Reading substitutions in a minibinder against an L,D-transpeptidase domain

The binder covered a surface made of loops, where tryptophan, histidine and phenylalanine rings lay among charged side chains. That surface belonged to an L,D-TPase catalytic domain-containing protein from Bacillota, and the binder, a 69-residue minibinder, met it with two helices.

Target sequence: MCGVTNPEKFEYKNGFEIDKEVKIKKPKIIIKKQKRILELWDGDILYGSYPVGLGWNPIGDKKKEGDGRTPEGEYYICIRNSKSKFYLSLGISYPNKEDGMEALNAGLIDQKTYEKIADAVNRKITPPWNTPLGGEIMIHGHGSHSDWTAGCVAVDNDIMDILWDNCPTGTPVIIEP

Starting binder: QKKEEIEKKVLRYLKQFKENLSNLIKGFEEFIETSDDEEEIKDFYEEFQKIAKEMYRYYRNEIKEALSQ

In silico complex, binder last:
């Protein structure tokens, strides 16, 4: 998947929006579900605040595959895909350790599966997305007008360009209720 | 009693399903009205179909569990 990404995206960051690109040194994304906004931060400075659409089941933290909920908690960008059906996408590292521990305690996953999630998080790579917790939660384009996704965070395409240019893998993503 | 508790739970799920499906349809209608690319509309419709099926299965399962109490 990532092997199809193209170095032209770096020149897009470096060649055209250089002044804006150079100004963000410590990117962080905060998604506020109730307000339906995504904030892009540079350290302690708010760079921008943008509307989002959430999963079709908008209240509550994601607990399992198929529940239509957008997860809540602390994550990071784990993958970047420039060939998304919904324009560009940045993969969120759902599930995290807290999601995994809750699922383990509820009997949804076993200890071995929890350990795979925890190991992936410790190594800051993509966690397993083929468990009963689900996965493939992305920030992607094609519009913020409604809660139309399966749990992904949808933004307008011009906002997705900003996020793409400023948020490498490892960028923290905090999703608040 | 338990019958009243189950009834309230099932009615709450039906209300949620109705509201969420209505919002999903409205969102798809707005996308169609604003998109000028036939291929984007087809891709979005495929996603809409997937999500609608997921939503149905979710509420079907929740209601079945509530009724089996």
């Amino acid at each position: 998947m990532c092997g199809v990404t193209n170095p032209e995206k770096f020149e897009y960051k470096n060649g055209f929006e250089i002044d804006k690109e150079v100004k963000i040194k410590k990117p962080k994304i905060i998604i506020k579900k109730q307000k339906r906004i995504l904030e892009l931060w540079d350290g302690d400075i708010l760079y921008g605040s943008y509307p989002v659409g959430l999963g079709w089941n908008p209240i509550g933290d994601k607990k399992k595959e198929g529940d239509g909920r957008t997860p809540e908690g602390e994550y990071y960008i784990c993958i970047r895909n420039s060939k998304s059906k919904f324009y560009l996408s940045l993969g969120i590292s759902y599930p995290n350790k807290e999601d995994g521990m809750e699922a383990l305690n509820a009997g949804l996953i076993d200890q071995k599966t929890y350990e795979k999630i925890a190991d992936a998080v410790n190594r800051k790579i993509t966690p397993p997305w083929n468990t009963p917790l689900g996965g493939e939660i992305m920030i992607h384009g094609h519009g913020s007008h409604s809660d139309w996704t399966a749990g992904c965070v949808a933004v307008d395409n011009d906002i997705m360009d900003i996020l793409w240019d400023n948020c490498p893998t490892g960028t923290p993503v905090i999703i608040e209720p | 009693q338990k019958k009243e508790e189950i009834e309230k739970k099932v009615l709450r799920y039906l209300k949620q399903f109705k509201e969420n499906l209505s919002n999903l349809i409205k969102g798809f209608e707005e996308f169609i009205e604003t998109s000028d690319d036939e291929e984007e509309i087809k891709d979005f419709y495929e996603e809409f179909q997937k999500i609608a099926k997921e939503m149905y299965r979710y509420y079907r399962n929740e209601i079945k569990e509530a009724l089996s109490q």

Every structure and every change in binding came from computation, and none was measured. Each design was built on the best one so far, the incumbent, and compared with it.

1. E40Q in the binder, when compared with the incumbent, produced equivalent predicted binding. E40, on helix 2, had rested against the target's H142. The glutamine only grazed that ring, while the binder's F31 came into contact with it, so one contact may have offset the other. The starting design remained the incumbent.

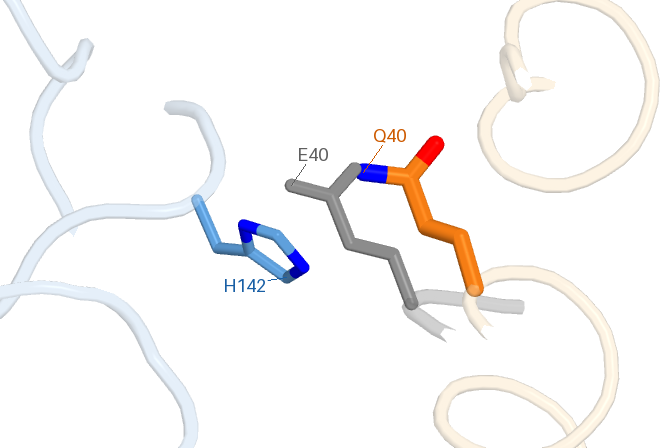
E40Q beside the target's H142, with the old side chain in gray, the new one in orange and target residues in blue. These views use one predicted model apiece and draw its polar contacts as dashes; the text goes by what most predictions agree on, which may be fewer bonds.

2. Relative to the incumbent, E47Q with E54D, both on helix 2, was predicted to bind worse. Q47 still lay against the target's F86. E54 had hydrogen-bonded to the target's W56 and touched G66, but aspartate, one carbon shorter, hardly reached W56. The binder's E40 also left the target's H142. Lost reach at 54 was a plausible cause, though neither substitution was tested alone.

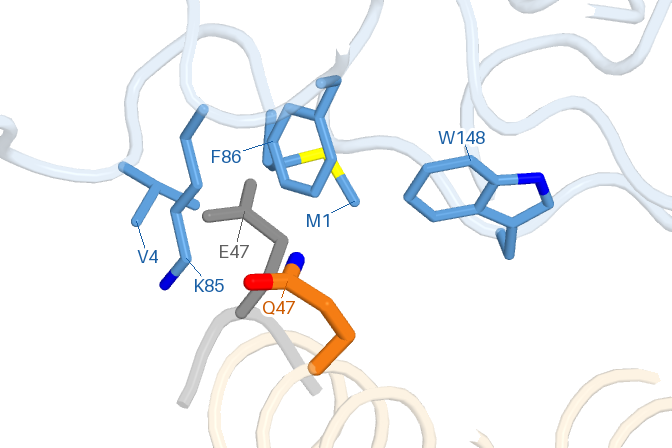
E47Q with the target's K85, F86 and W148 among the residues nearby.

3. Taken on its own, N20D appeared to disfavor binding strongly in the prediction. Both residues at this helix 1 position lay against the target's W56, so the contacts did not explain the loss. Aspartate is nearly the same shape as asparagine, which suggested a cost for holding a negative charge against the indole ring, partly shielded from water.

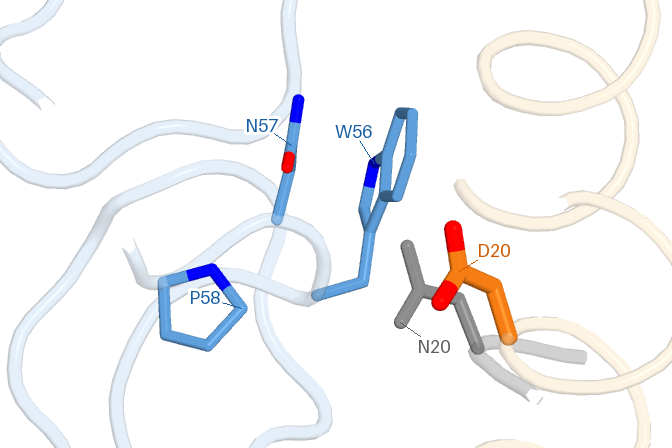
N20D next to the target's W56, N57 and P58.

4. N20Y and F31N together, both on helix 1, gave about the same predicted binding as the incumbent. Y20 kept the contact with the target's W56 and extended to P58. Position 31 went from brushing the target's H142 and H145 to brushing H142 and W148. Elsewhere, the binder's E40 gained a hydrogen bond to H142, and its F44 reached the target's F86. Position 20 seemed to have room for a large neutral ring, but the pair was not carried forward.

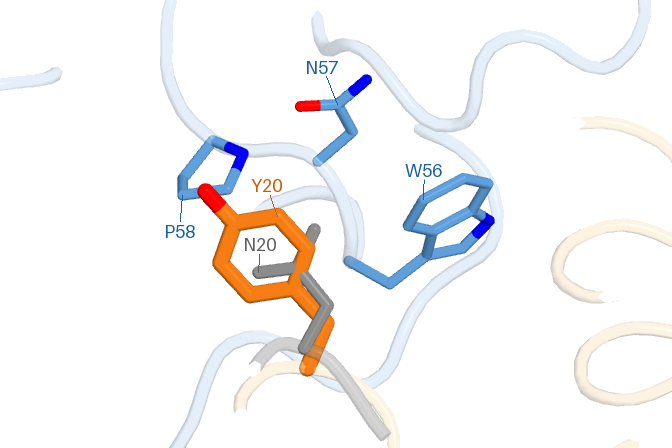
N20Y alongside the target's W56, N57 and P58.

5. Against the incumbent, E54D with M55Y was computed to bind far worse. These helix 2 neighbors had both engaged the target's W56, E54 through a hydrogen bond and M55 through nonpolar contact. The new complex could not be placed reliably, so its contacts were unknown. Since E54D had shown a smaller loss in design 2, crowding by the rigid tyrosine may have added to the damage.

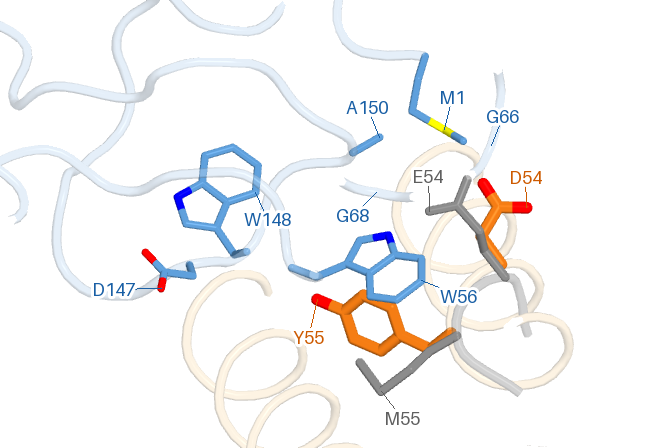
E54D and M55Y, with target residues including W56, G66 and A150.

6. By itself, E30M was predicted to be binding-neutral. On helix 1, E30 had only skimmed the target's H145, whereas methionine settled against it. The binder's E40 meanwhile lost its contact with the target's H142. An added contact thus brought no net gain, and the incumbent stayed.

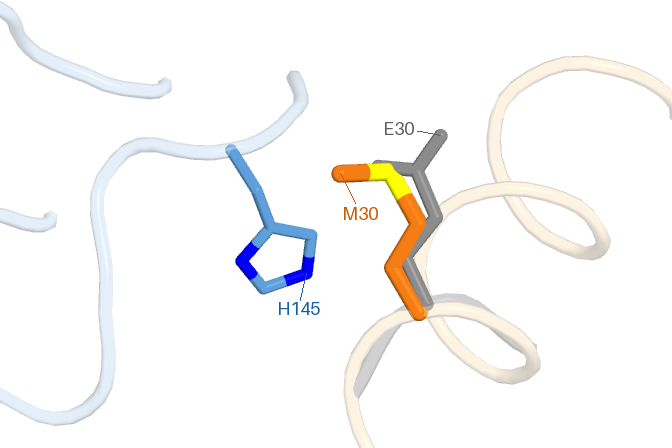
E30M near the target's H145.

7. E54Q, when compared with the incumbent, produced tighter predicted binding. Glutamine kept both the hydrogen bond to the target's W56 and the contact with G66. The one new proximity, between the binder's K50 and the target's K85, paired like charges and could hardly explain a gain. More likely, the amide supplied the same reach without the cost of partly burying a charge. This design became the incumbent.

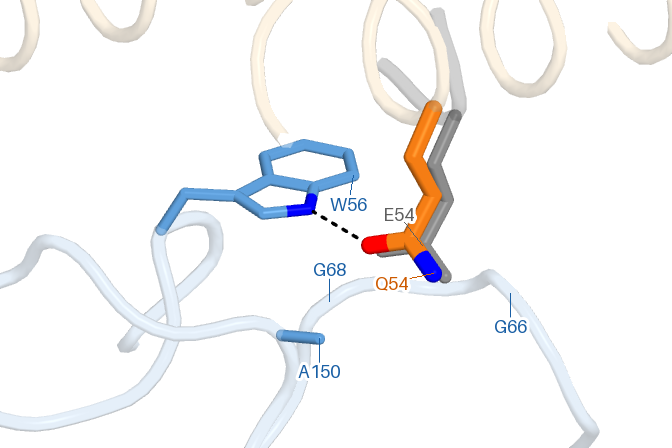
E54Q among the target's W56, G66, G68 and A150.

8. Relative to the new incumbent, Q54Y with M55E was predicted to bind much worse. The modelled binder had no dependable placement, leaving no new contacts to read. A bulky ring had replaced the hydrogen-bonding amide, and a charge had replaced the methionine against the target's W56. Either could have disrupted the site.

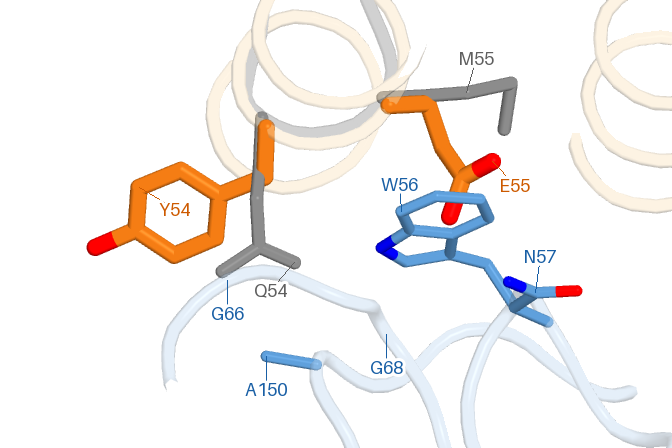
Q54Y and M55E laid onto the earlier design's pose, near the target's W56, N57, G66, G68 and A150.

9. Taken alone, M55I appeared to disfavor binding heavily in the model. Isoleucine still touched the target's W56, but contacts shifted elsewhere. The binder's N20 and N23 gained backbone-involving hydrogen bonds with the target's W56 and S146, respectively, and its F44 reached F86. Its F31 and F44 both lost the target's H145, and its E47 lost W148. A branched side chain perhaps fitted the indole less well than flexible methionine, so being hydrophobic was not enough.

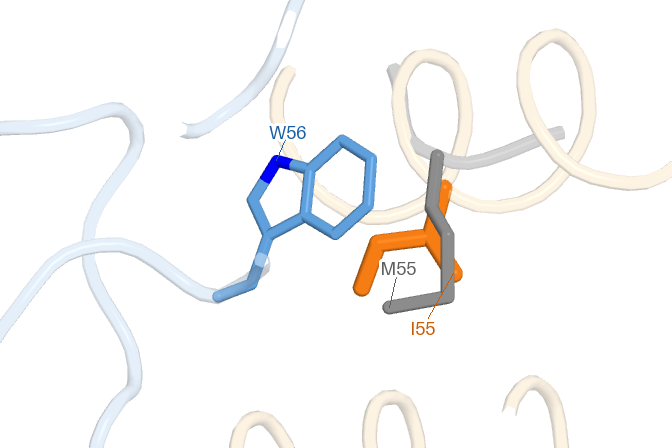
M55I beside the target's W56.

10. Y59L and E62D, both on helix 2, produced far looser predicted binding than the incumbent. Y59 had leaned on the target's W56, and E62 had formed a salt bridge with K64. Neither shorter replacement held a lasting contact. The binder shifted, gaining contacts with the target's S146, H142 and W56, while its F31 and F44 left H145. Both substitutions removed an interaction, so their shares of the loss were unclear.

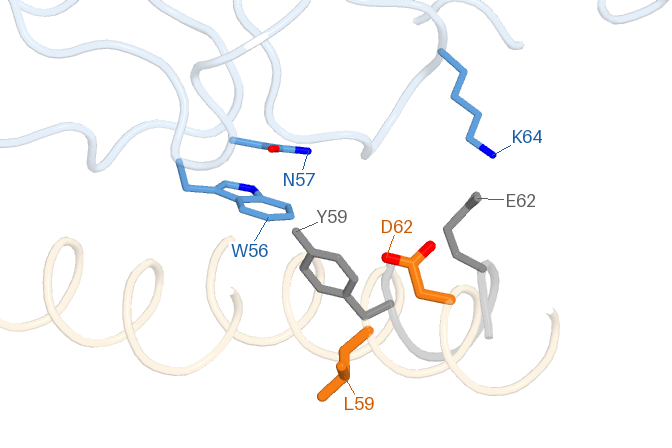
Y59L and E62D with the target's W56, N57 and K64.

11. Compared with the incumbent, E47D with E62Q was expected to bind far worse. D47 preserved the glutamate's salt bridge to the target's K85 and its contact with F86, but no longer reached W148. Q62, lacking a charge, gave up the salt bridge and scarcely met the target's K64. That bridge had also vanished in design 10, which suggested, without isolating it, that it mattered.

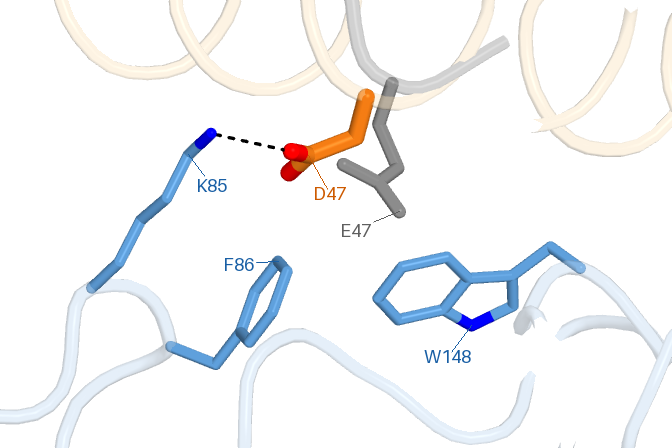
E47D near the target's K85, F86 and W148.

12. On its own, Q54K was predicted to disfavor binding sharply. The hydrogen bond to the target's W56 disappeared, and lysine made only glancing contact with G66 and A150. Lysine cannot accept a hydrogen bond from an indole NH, as glutamate and glutamine can, and its charge probably suited this spot poorly.

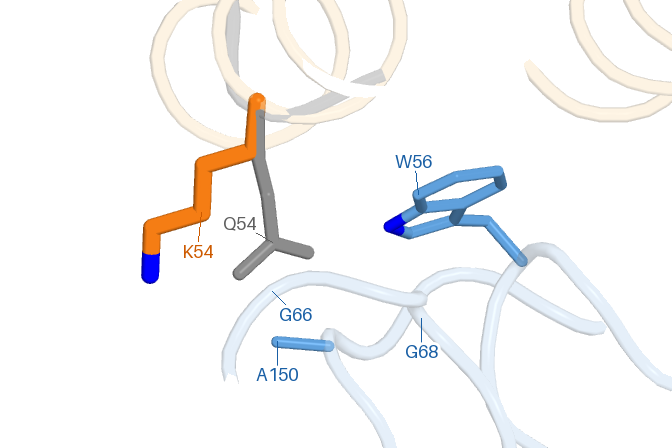
Q54K among the target's W56, G66, G68 and A150.

13. F44W and Y45A on helix 2, when compared with the incumbent, produced tighter predicted binding. F44 had touched the target's H145 and W148, whereas the larger tryptophan spanned F86, H142 and W148. The binder's F28 and F31 also closed onto W148, and its K50 drew away from the target's K85, although its E47 lost W148 and its I51 lost T149. Position 45 had no stable target contact before or after. Fuller aromatic packing was a likely explanation, but Y45A could have helped indirectly. Both substitutions joined E54Q in the incumbent.

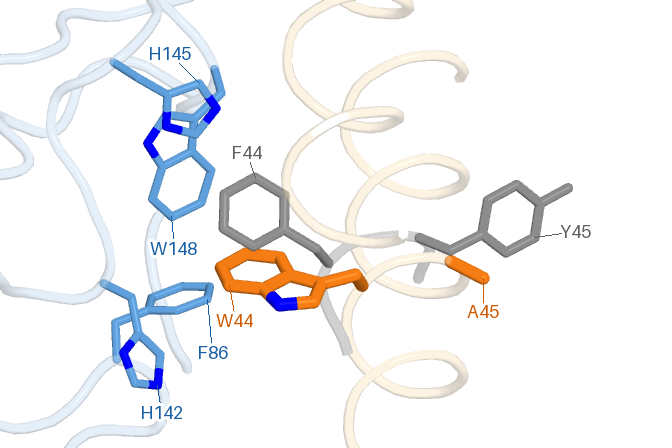
F44W and Y45A, with the target's F86, H142, H145 and W148.

14. Relative to this incumbent, F31M with E40L was computed to bind much worse. F31 had lain against the target's H145 and W148, while methionine touched F86, H142 and W148. Position 40, previously without a stable contact, now met the target's K85. The binder's E47 and I51 gained contacts with the target's K85 and T149, but its W44 lost W148 and its E62 lost the salt bridge to K64. Methionine may have intruded on the surface W44 used, though the two substitutions were not separated.

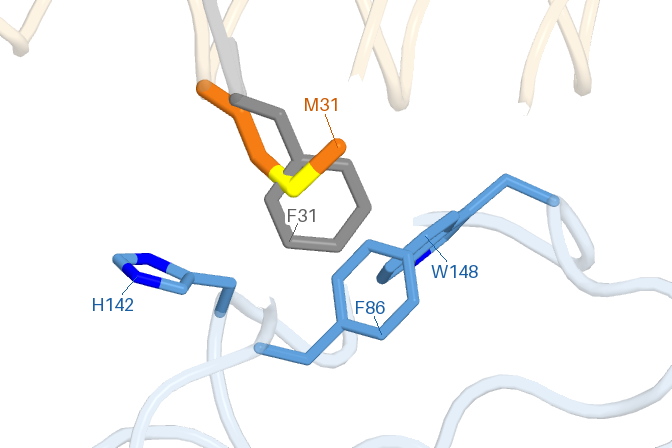
F31M with the old binder laid onto the new pose, near the target's F86, H142 and W148.

15. Taken on its own, Y59I appeared to disfavor binding strongly in the prediction. Tyrosine had rested on the target's W56, and isoleucine kept no consistent contact with the target. Leucine had likewise lost touch in design 10, suggesting that this position needed the reach and flat face of a ring.

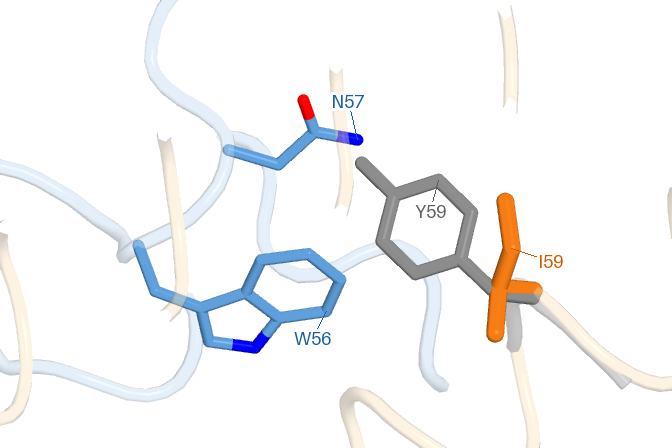
Y59I next to the target's W56 and N57.

The best design overall was design 13, carrying F44W, Y45A and E54Q. It was predicted to bind better than the start, with a confidently modelled interface.

Final binder: QKKEEIEKKVLRYLKQFKENLSNLIKGFEEFIETSDDEEEIKDWAEEFQKIAKQMYRYYRNEIKEALSQ

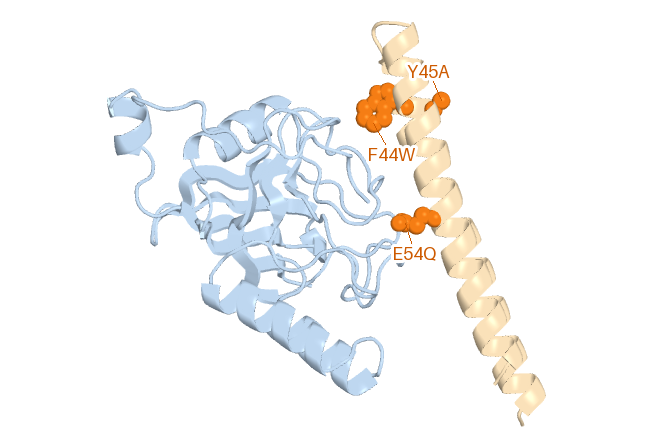
The final complex, with the target in pale blue, the binder in pale orange and side chains that differ from the start as orange spheres.

The predictions favored a binder that enclosed both of the target's contacted tryptophans. Around W56, they favored an uncharged residue at binder position 20, a hydrogen-bonding glutamine at 54, flexible methionine at 55 and tyrosine at 59, accompanied by the untested I51 and Y58. Around W148, they favored a nonpolar cluster of the binder's L24, F28, F31 and W44, with W44 evaluated only alongside Y45A. On the flanks, the binder's E47 and E62 paired with the target's K85 and K64, and these glutamates seemed worth keeping, though each was changed only together with another residue. Binder positions 30 and 40 tolerated methionine and glutamine, respectively. The choices to avoid, by these predictions, were aspartate at 20, lysine at 54, isoleucine at 55 or 59 and, less certainly, shortening the side chains that reached W56 or the target's lysines.